The target is a CdiI immunity protein domain-containing protein from the Telluria group.

Target sequence: MKNCVQFMSWLKYLDVEYIDGTKWESLTKLDINDPKHWSQIIDLAMREDVASLNAISKQAMKAVLDDLEDFSEREVKDLMDRICMPFETPMHDYAAFFRIVRQEFFGSN

Starting minibinder: MEELLKKFDEKVKDEVKKLIKEKGVEYVWNIVEDLDFEDFEKALKEVAKELDYELTEEELRFAIRRVLKYYIYDQ

Predicted complex (target, then binder):
Amino acid sequence: MKNCVQFMSWLKYLDVEYIDGTKWESLTKLDINDPKHWSQIIDLAMREDVASLNAISKQAMKAVLDDLEDFSEREVKDLMDRICMPFETPMHDYAAFFRIVRQEFFGSN
Amino acid sequence: MEELLKKFDEKVKDEVKKLIKEKGVEYVWNIVEDLDFEDFEKALKEVAKELDYELTEEELRFAIRRVLKYYIYDQ
């Protein structure tokens, strides 16, 4: 079982105690459980910060998402308890959301 | 609140980095999760007084957690 602590490198972008307040105000209006909102959530929360990473860091971030299905679901949910998301409802299917994140930043594969 | 956070960060950053280095990031997570901020609370209140900033209990908790999490996430 791979250690999923590295997943915090992605989850932090959804933490209101970390992100900029203008992002929080925009994100609170979106539903993390509605796939039609996912591209907008990703654009608001992650696009600028991920785009600014150097190539080594981007590759490390990609590797985390490549291993996503290998992480223990219980361990991932325990990590999620550490962050304060701006959304009205808890994230139900993190794997589905972060598969779209992977596609958005690194393409199909 | 921005100036408060900046001044507080400057005041405590070396201590937070030292705690992470010497005791590990999980130790600092325990501080965040237990809400036992006594030393950080004192430091934040000093900065707030210097800025003549009226600090609410909610703002105190948020500011401390935000600065600690910033260094946790920067690992």

All structures here are computed, so read every effect on binding as a prediction rather than a measurement.

The first candidate is Glu26→Lys/Lys69→Phe. Its predicted binding falls far behind that of the starting design, which remains the parent, meaning the best design so far. In the parent, binder Glu26 forms a salt bridge with target Arg82, while binder Lys69 pairs with target Asp15 and Glu17 and hydrogen-bonds to the Arg82 backbone. The candidate finds no reliable pose. Lysine at 26 could repel Arg82, and phenylalanine at 69 has no charge to offer, so either swap may be responsible.

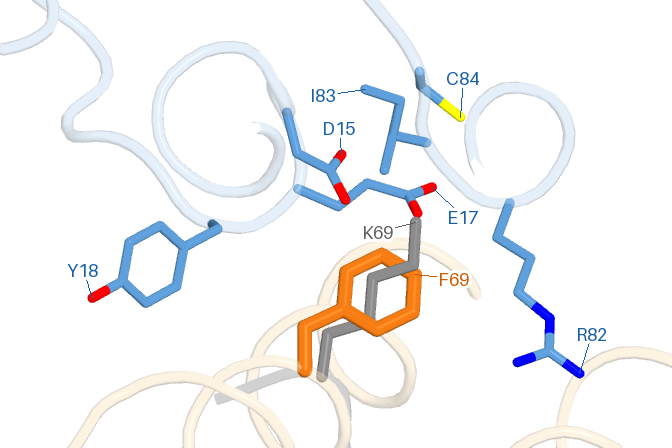
Lys69→Phe on the parent's pose near target Asp15, Glu17 and Arg82, with the old side chain gray, the new one orange and target residues blue. Here and below, any dashes link polar atoms that lie close in one sampled model; the text follows the consensus of the predictions, so the two can differ.

Next comes Asp74→Asn, and the predicted verdict is improved binding. Asp74, in the loop at the binder's tail, has no lasting contact with the target, whereas asparagine brushes target Tyr18. So light a touch explains little, but removing a negative charge may also help near a target loop rich in acidic residues. This candidate becomes the parent.

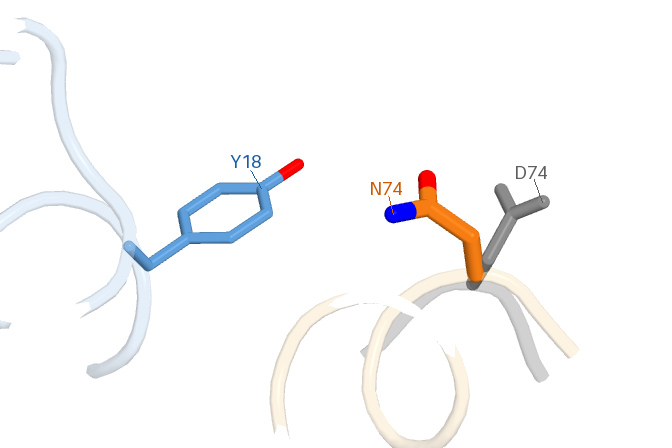
Asp74→Asn beside target Tyr18.

If the binder takes on Arg66→Pro, its engagement with the target will likely be severely impaired. Arg66, on the binder's fourth helix, lies against target Glu17 and hydrogen-bonds to the backbone of target Tyr18 and Ile19. Proline cannot donate these bonds and tends to distort a helix, which may be why no convincing complex emerges. The parent stays.

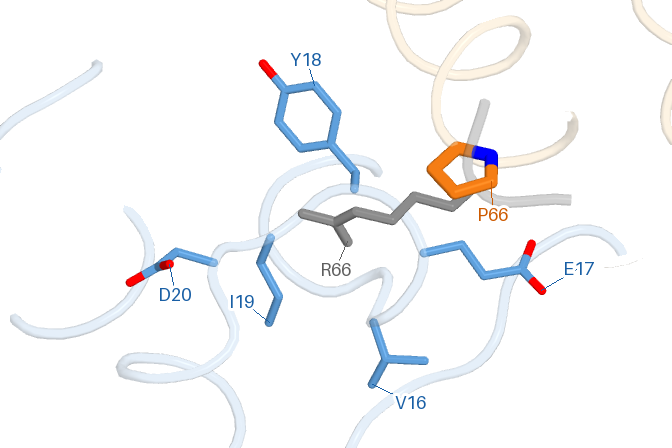
Arg66→Pro by the target stretch from Val16 to Asp20.

Arg66→Lys/Tyr70→Glu yields a binder predicted to grip the target far less firmly than the parent, and it is dropped. No dependable pose is found. Lysine keeps the charge at 66 but lacks arginine's broad guanidinium group, which can bond to several backbone carbonyls at once. Binder Tyr70 only grazes target Tyr18, yet glutamate there would bring negative charge toward the acidic loop. This pair cannot separate the two effects.

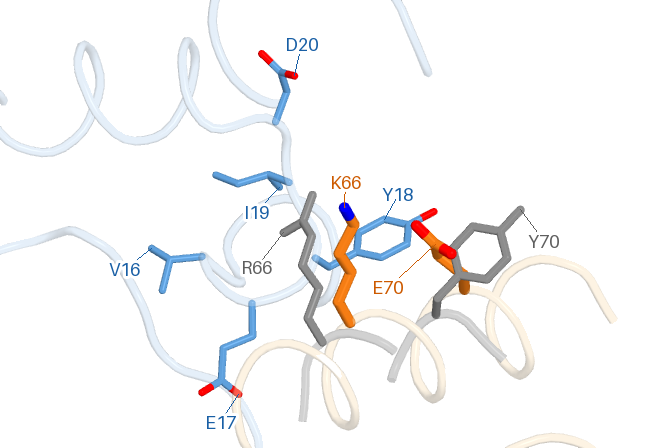
Arg66→Lys/Tyr70→Glu on the parent's pose, with target Glu17, Tyr18 and Ile19.

The candidate Glu33→Ser/Tyr73→Gln is predicted to be strongly destabilizing for binding and is set aside. Glu33, on the binder's second helix, rests against target Arg82 and forms a salt bridge with it. Binder Tyr73 nestles among target Met8, Lys12 and Tyr18 and hydrogen-bonds to Asp15. The candidate has no trustworthy pose, plausibly because it gives up both a charge pair and a well-seated ring.

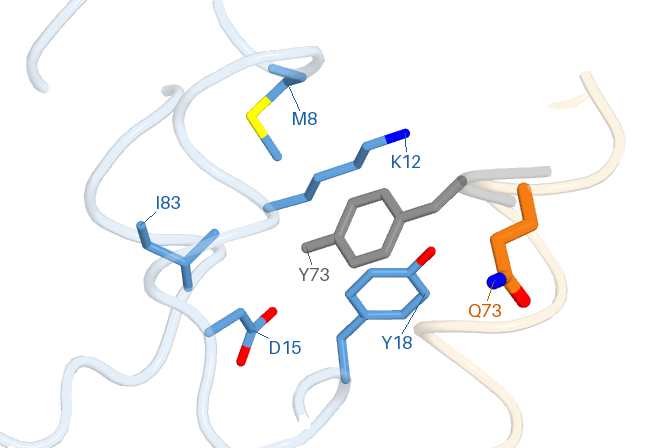
Tyr73→Gln on the parent's pose, among target Met8, Lys12, Asp15 and Tyr18.

Modeled binding by the Glu33→Lys/Arg66→Lys variant trails the parent's by a wide margin, so neither swap is kept. Its placement on the target is uncertain. Lysine at 33 would confront target Arg82 with a like charge, while lysine at 66 may not reproduce arginine's bonds to the target backbone. Arg66→Lys again has a companion swap, so its own cost is unknown.

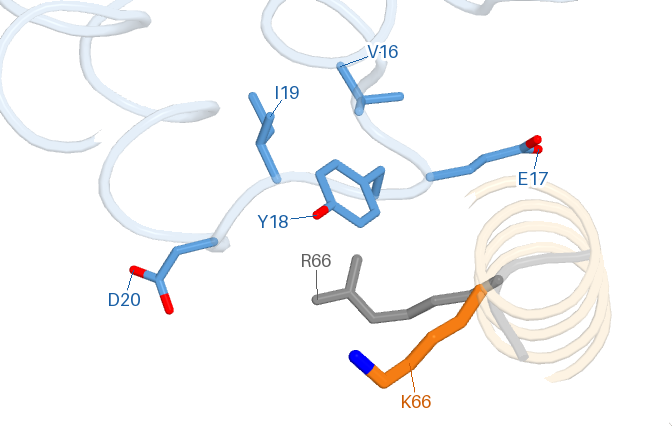
Arg66→Lys on the parent's pose, alongside target Glu17, Tyr18 and Ile19.

For Phe62→Met, the computed verdict is worsened binding. Phe62, on the binder's fourth helix, leans on target Glu17 and Trp24, and methionine holds neither contact. Binder Arg66 gains a hydrogen bond to the target's Val16 backbone, evidently too little to compensate. A flat, rigid ring seems to suit this spot better than a flexible hydrophobic chain, and the parent keeps Phe62.

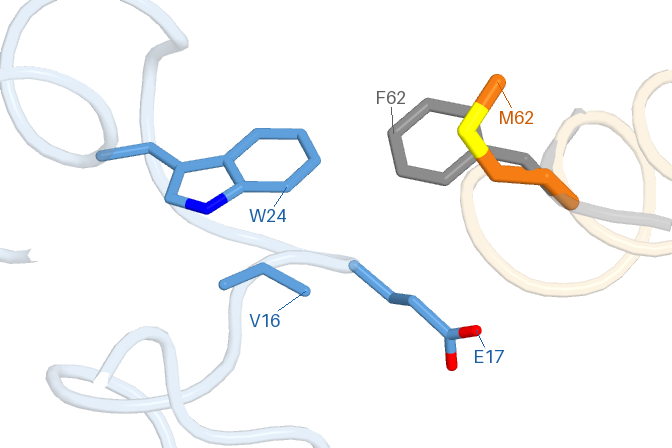
Phe62→Met near target Val16, Glu17 and Trp24.

With Glu26→Lys/Glu33→Arg, engagement with the target is expected to be greatly weakened. In the parent, both binder glutamates form salt bridges with target Arg82. Reversing their charges presumably turns an attractive site into a repulsive one, and the model settles on no clear arrangement. The parent is unchanged.

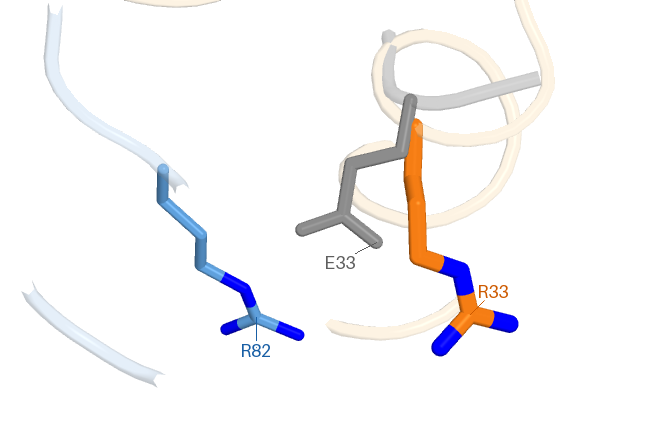
Glu33→Arg on the parent's pose, next to target Arg82.

Trp29→His/Glu33→Gln gives a binder whose predicted hold is much looser than the parent's, and it goes no further. Binder Trp29 sits between the two glutamates on the second helix and presses against target Met8 and Arg82. Histidine offers a smaller, more polar ring, while glutamine keeps the shape of Glu33 without its charge. Either loss could explain why no credible pose remains.

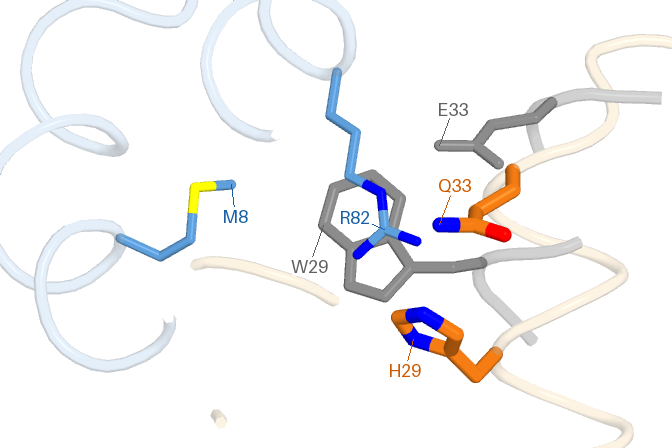
Trp29→His/Glu33→Gln on the parent's pose, with target Met8 and Arg82.

The pair Glu38→Gly/Glu57→Leu is predicted to stabilize binding. Position 38 lies in a binder loop and position 57 on the fourth helix, and neither touches the target consistently before or after the swaps, so their contacts do not explain the gain. Shedding two negative charges or adjusting the fold might contribute, but neither swap can be credited alone. Both join Asn74 in the new parent, whose model shows Asn74 hydrogen-bonded to target Tyr18.

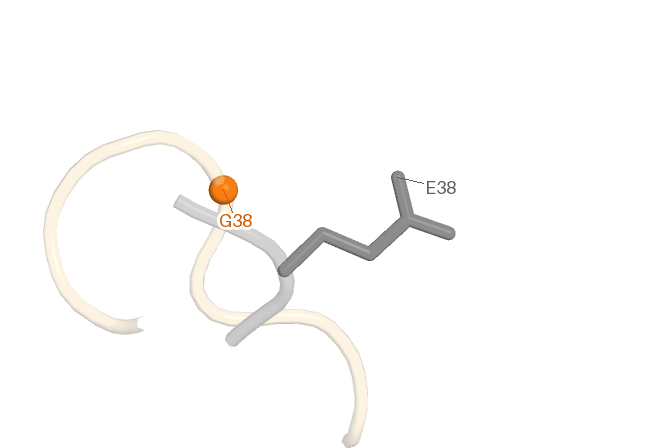
Glu38→Gly, with no target residue close enough to be drawn.

Tyr73→Gln is now tried alone, and its predicted binding lags far behind the parent's. Here binder Tyr73 contacts target Met8, Lys12 and Tyr18, hydrogen-bonds to Asp15, and makes a backbone hydrogen bond with Lys12. With glutamine, no reliable pose is found. Since glutamine can also form hydrogen bonds, the likely loss is the ring's broad surface and the way it positions the hydroxyl. Tyr73 stays.

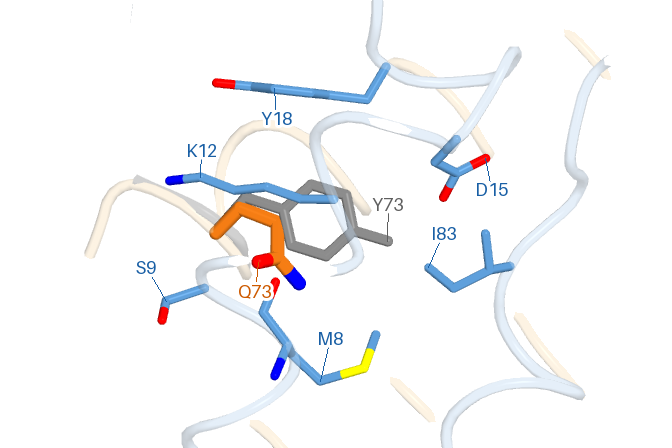
Tyr73→Gln on the parent's pose, surrounded by target Met8, Lys12, Asp15 and Tyr18.

The modeled verdict on Lys69→Glu is much worse binding. Binder Lys69 links two parts of the target, forming salt bridges with Asp15 and Glu17 while donating a hydrogen bond to the Arg82 backbone. Glutamate would face two like charges and could not donate that bond, and the candidate fails to dock convincingly. Together with the earlier phenylalanine candidate, this suggests a need for positive charge here. The parent keeps its lysine.

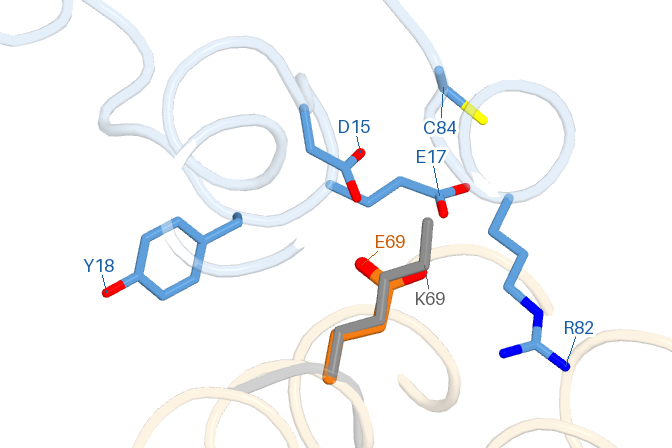
Lys69→Glu on the parent's pose, near target Asp15, Glu17 and Arg82.

Should the binder adopt Glu26→Leu/Asn74→Ala, its engagement will likely be sharply reduced. The salt bridge from binder position 26 to target Arg82 disappears, as does the hydrogen bond from position 74 to target Tyr18, and neither new side chain finds a stable partner. Binder Glu33 also loses its salt bridge with Arg82, and binder Lys69 no longer rests on target Glu17. A new contact between binder Trp29 and target Leu79 apparently cannot repay these losses, so both swaps are discarded.

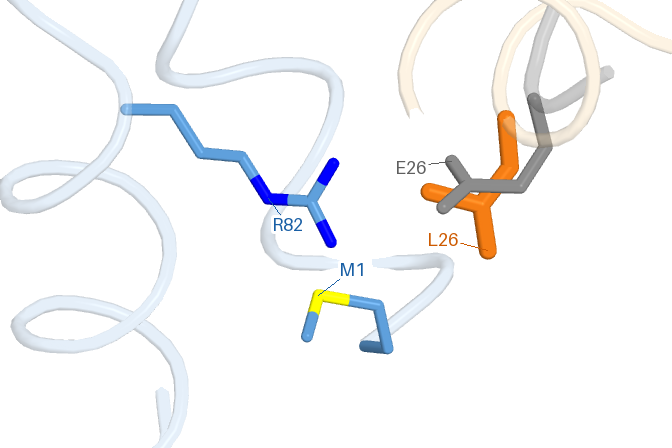
Glu26→Leu near target Met1 and Arg82.

Arg66→Ser produces a binder computed to grip far more weakly than the parent, where Arg66 lies along target Glu17 and hydrogen-bonds to the backbone of Glu17 and Ile19. Serine is probably too short to reach these partners, and no dependable pose results. Because it disrupts a helix much less than proline does, this candidate suggests that the arginine side chain itself matters. Arg66 is retained.

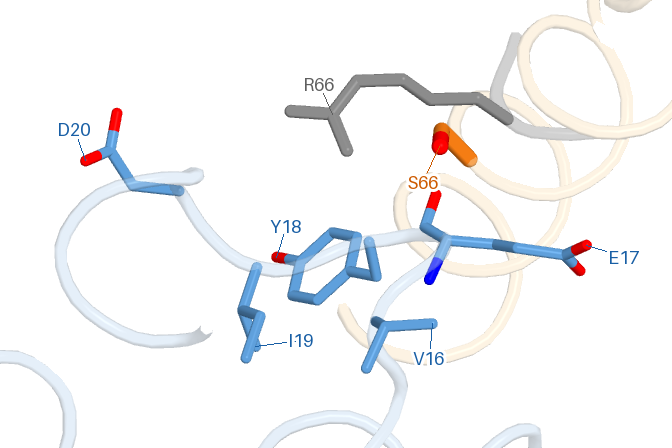
Arg66→Ser on the parent's pose, beside target Glu17, Tyr18 and Ile19.

On its own, Tyr70→Glu is predicted to destabilize binding greatly. Binder Tyr70 makes only glancing contact with target Tyr18, and glutamate makes no persistent contact, but the losses spread further. Binder Glu33 stops packing against target Arg82, binder Arg66 loses its bond to the target's Glu17 backbone, and binder Asn74 lets go of Tyr18. The ring may support its neighbors, or the added charge may be unwelcome near the acidic loop. The parent stands.

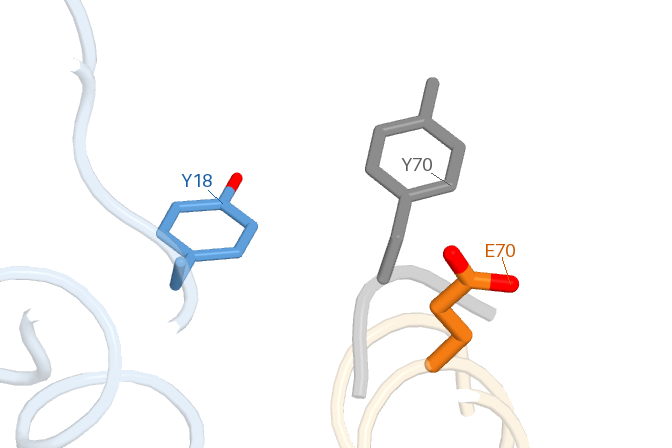
Tyr70→Glu next to target Tyr18.

Predicted binding by the Glu33→Lys/Arg65→Tyr variant falls far short of the parent's. Originally, binder Glu33 pairs with target Arg82 and binder Arg65 with target Glu17. The candidate docks differently: Lys33 lies against Glu17, and Tyr65 takes up the target patch of Met8, Lys12, Asp15 and Tyr18, hydrogen-bonding to Asp15 as Tyr73 did. That patch appears to welcome tyrosine, but new contacts in a different pose need not add up to a better interface. Neither swap is carried forward.

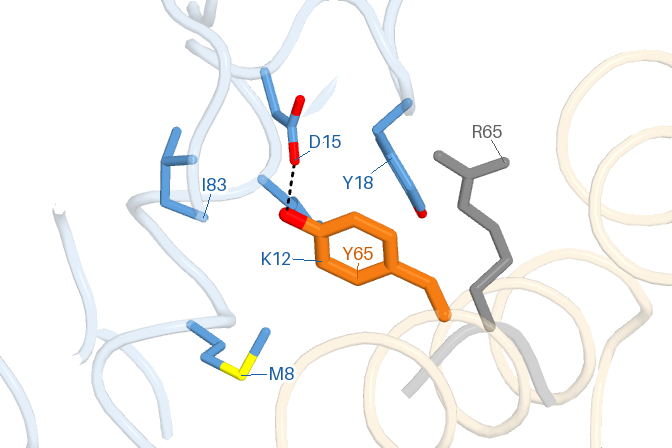
Arg65→Tyr among target Met8, Lys12, Asp15 and Tyr18, with the parent laid onto the candidate's pose.

For Trp29→Phe, the predicted verdict is greatly worsened binding. Phenylalanine still touches target Met8 and Arg82, as tryptophan does, but binder Lys69 stops packing against target Glu17 and binder Asn74 loses its hydrogen bond to target Tyr18. The larger indole may fill the space better and hold the binder at the angle those contacts need, which would also fit the earlier histidine candidate. Trp29 remains.

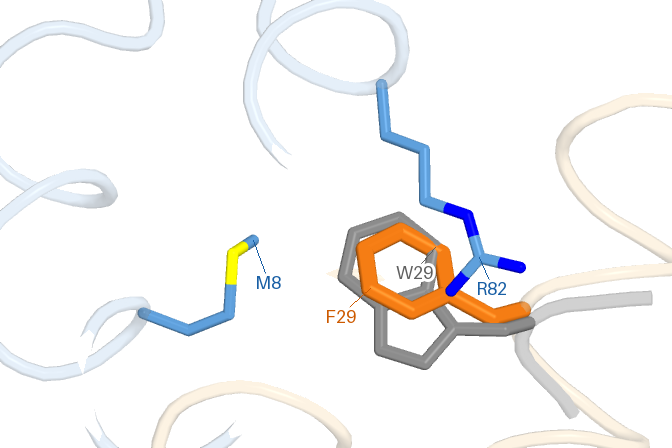
Trp29→Phe with target Met8 and Arg82.

If the binder carries Glu33→Asn/Tyr73→Asn, its engagement with the target will likely be badly impaired. Asparagine at 33 cannot form a salt bridge with target Arg82, and at 73 it is probably too small to span target Met8, Lys12 and Tyr18. No convincing pose appears, and the parent stays. Since replacing Tyr73 alone was already so costly, this pair says little about position 33.

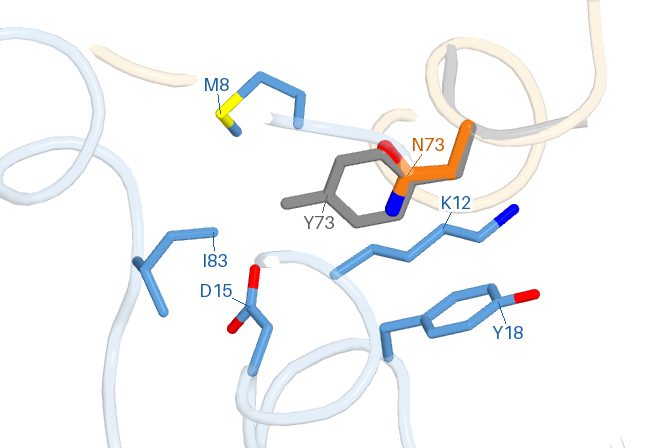
Tyr73→Asn on the parent's pose, amid target Met8, Lys12, Asp15 and Tyr18.

Glu33→Asp yields a binder expected to grip the target about as firmly as the parent. Aspartate keeps both the packing and the salt bridge with target Arg82, although binder Tyr73 loses its backbone hydrogen bond with target Lys12. Charge seems to matter more than length at this position, perhaps because the flexible arginine can adjust. With no clear gain, the parent keeps Glu33.

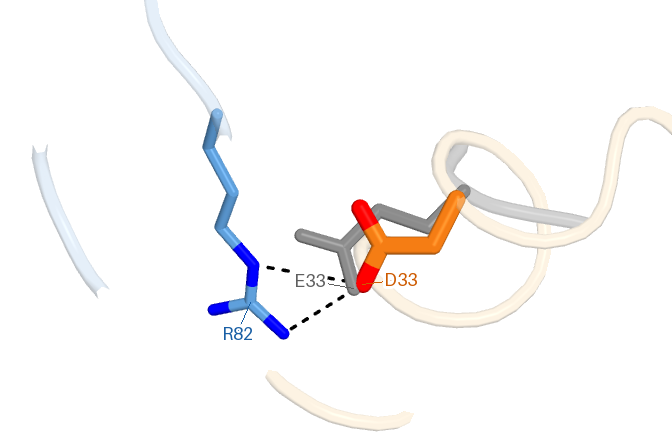
Glu33→Asp beside target Arg82.

The best design overall carries Asp74→Asn/Glu38→Gly/Glu57→Leu. It is predicted to bind far better than the starting design, with a confidently modeled interface.

Final minibinder: MEELLKKFDEKVKDEVKKLIKEKGVEYVWNIVEDLDFGDFEKALKEVAKELDYELTLEELRFAIRRVLKYYIYNQ

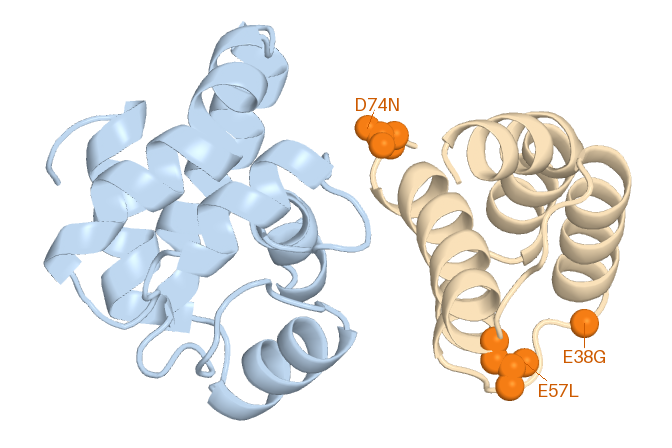
The whole final complex, with the target pale blue, the binder pale orange and side chains that differ from the start as orange spheres.

Against this target, the predictions favor a binder with two oppositely charged patches. Its fourth helix meets the target's acidic loop, with Lys69 pairing with Asp15 and Glu17, Arg65 pairing with Glu17, and Arg66 bonding to the backbone. Its second helix offers Glu26 and either glutamate or aspartate at 33 to target Arg82. The evidence for Lys69 and Arg66 includes single swaps, whereas the charges at 26, 33 and 65 were removed only in paired swaps.

The models also favor aromatic rings on the binder: Trp29 against target Met8 and Arg82, Phe62 against Glu17 and Trp24, Tyr73 among Met8, Lys12, Asp15 and Tyr18, and Tyr70 despite its light contact. At binder position 74, they prefer neutral asparagine, which can hydrogen-bond to target Tyr18, over aspartate. Gly38 and Leu57 are favored as a pair, for reasons the interface does not reveal. The predictions argue against acids facing the target's acidic loop, bases facing its Arg82, proline or a short side chain at binder position 66, and smaller or nonaromatic replacements for the binder's rings.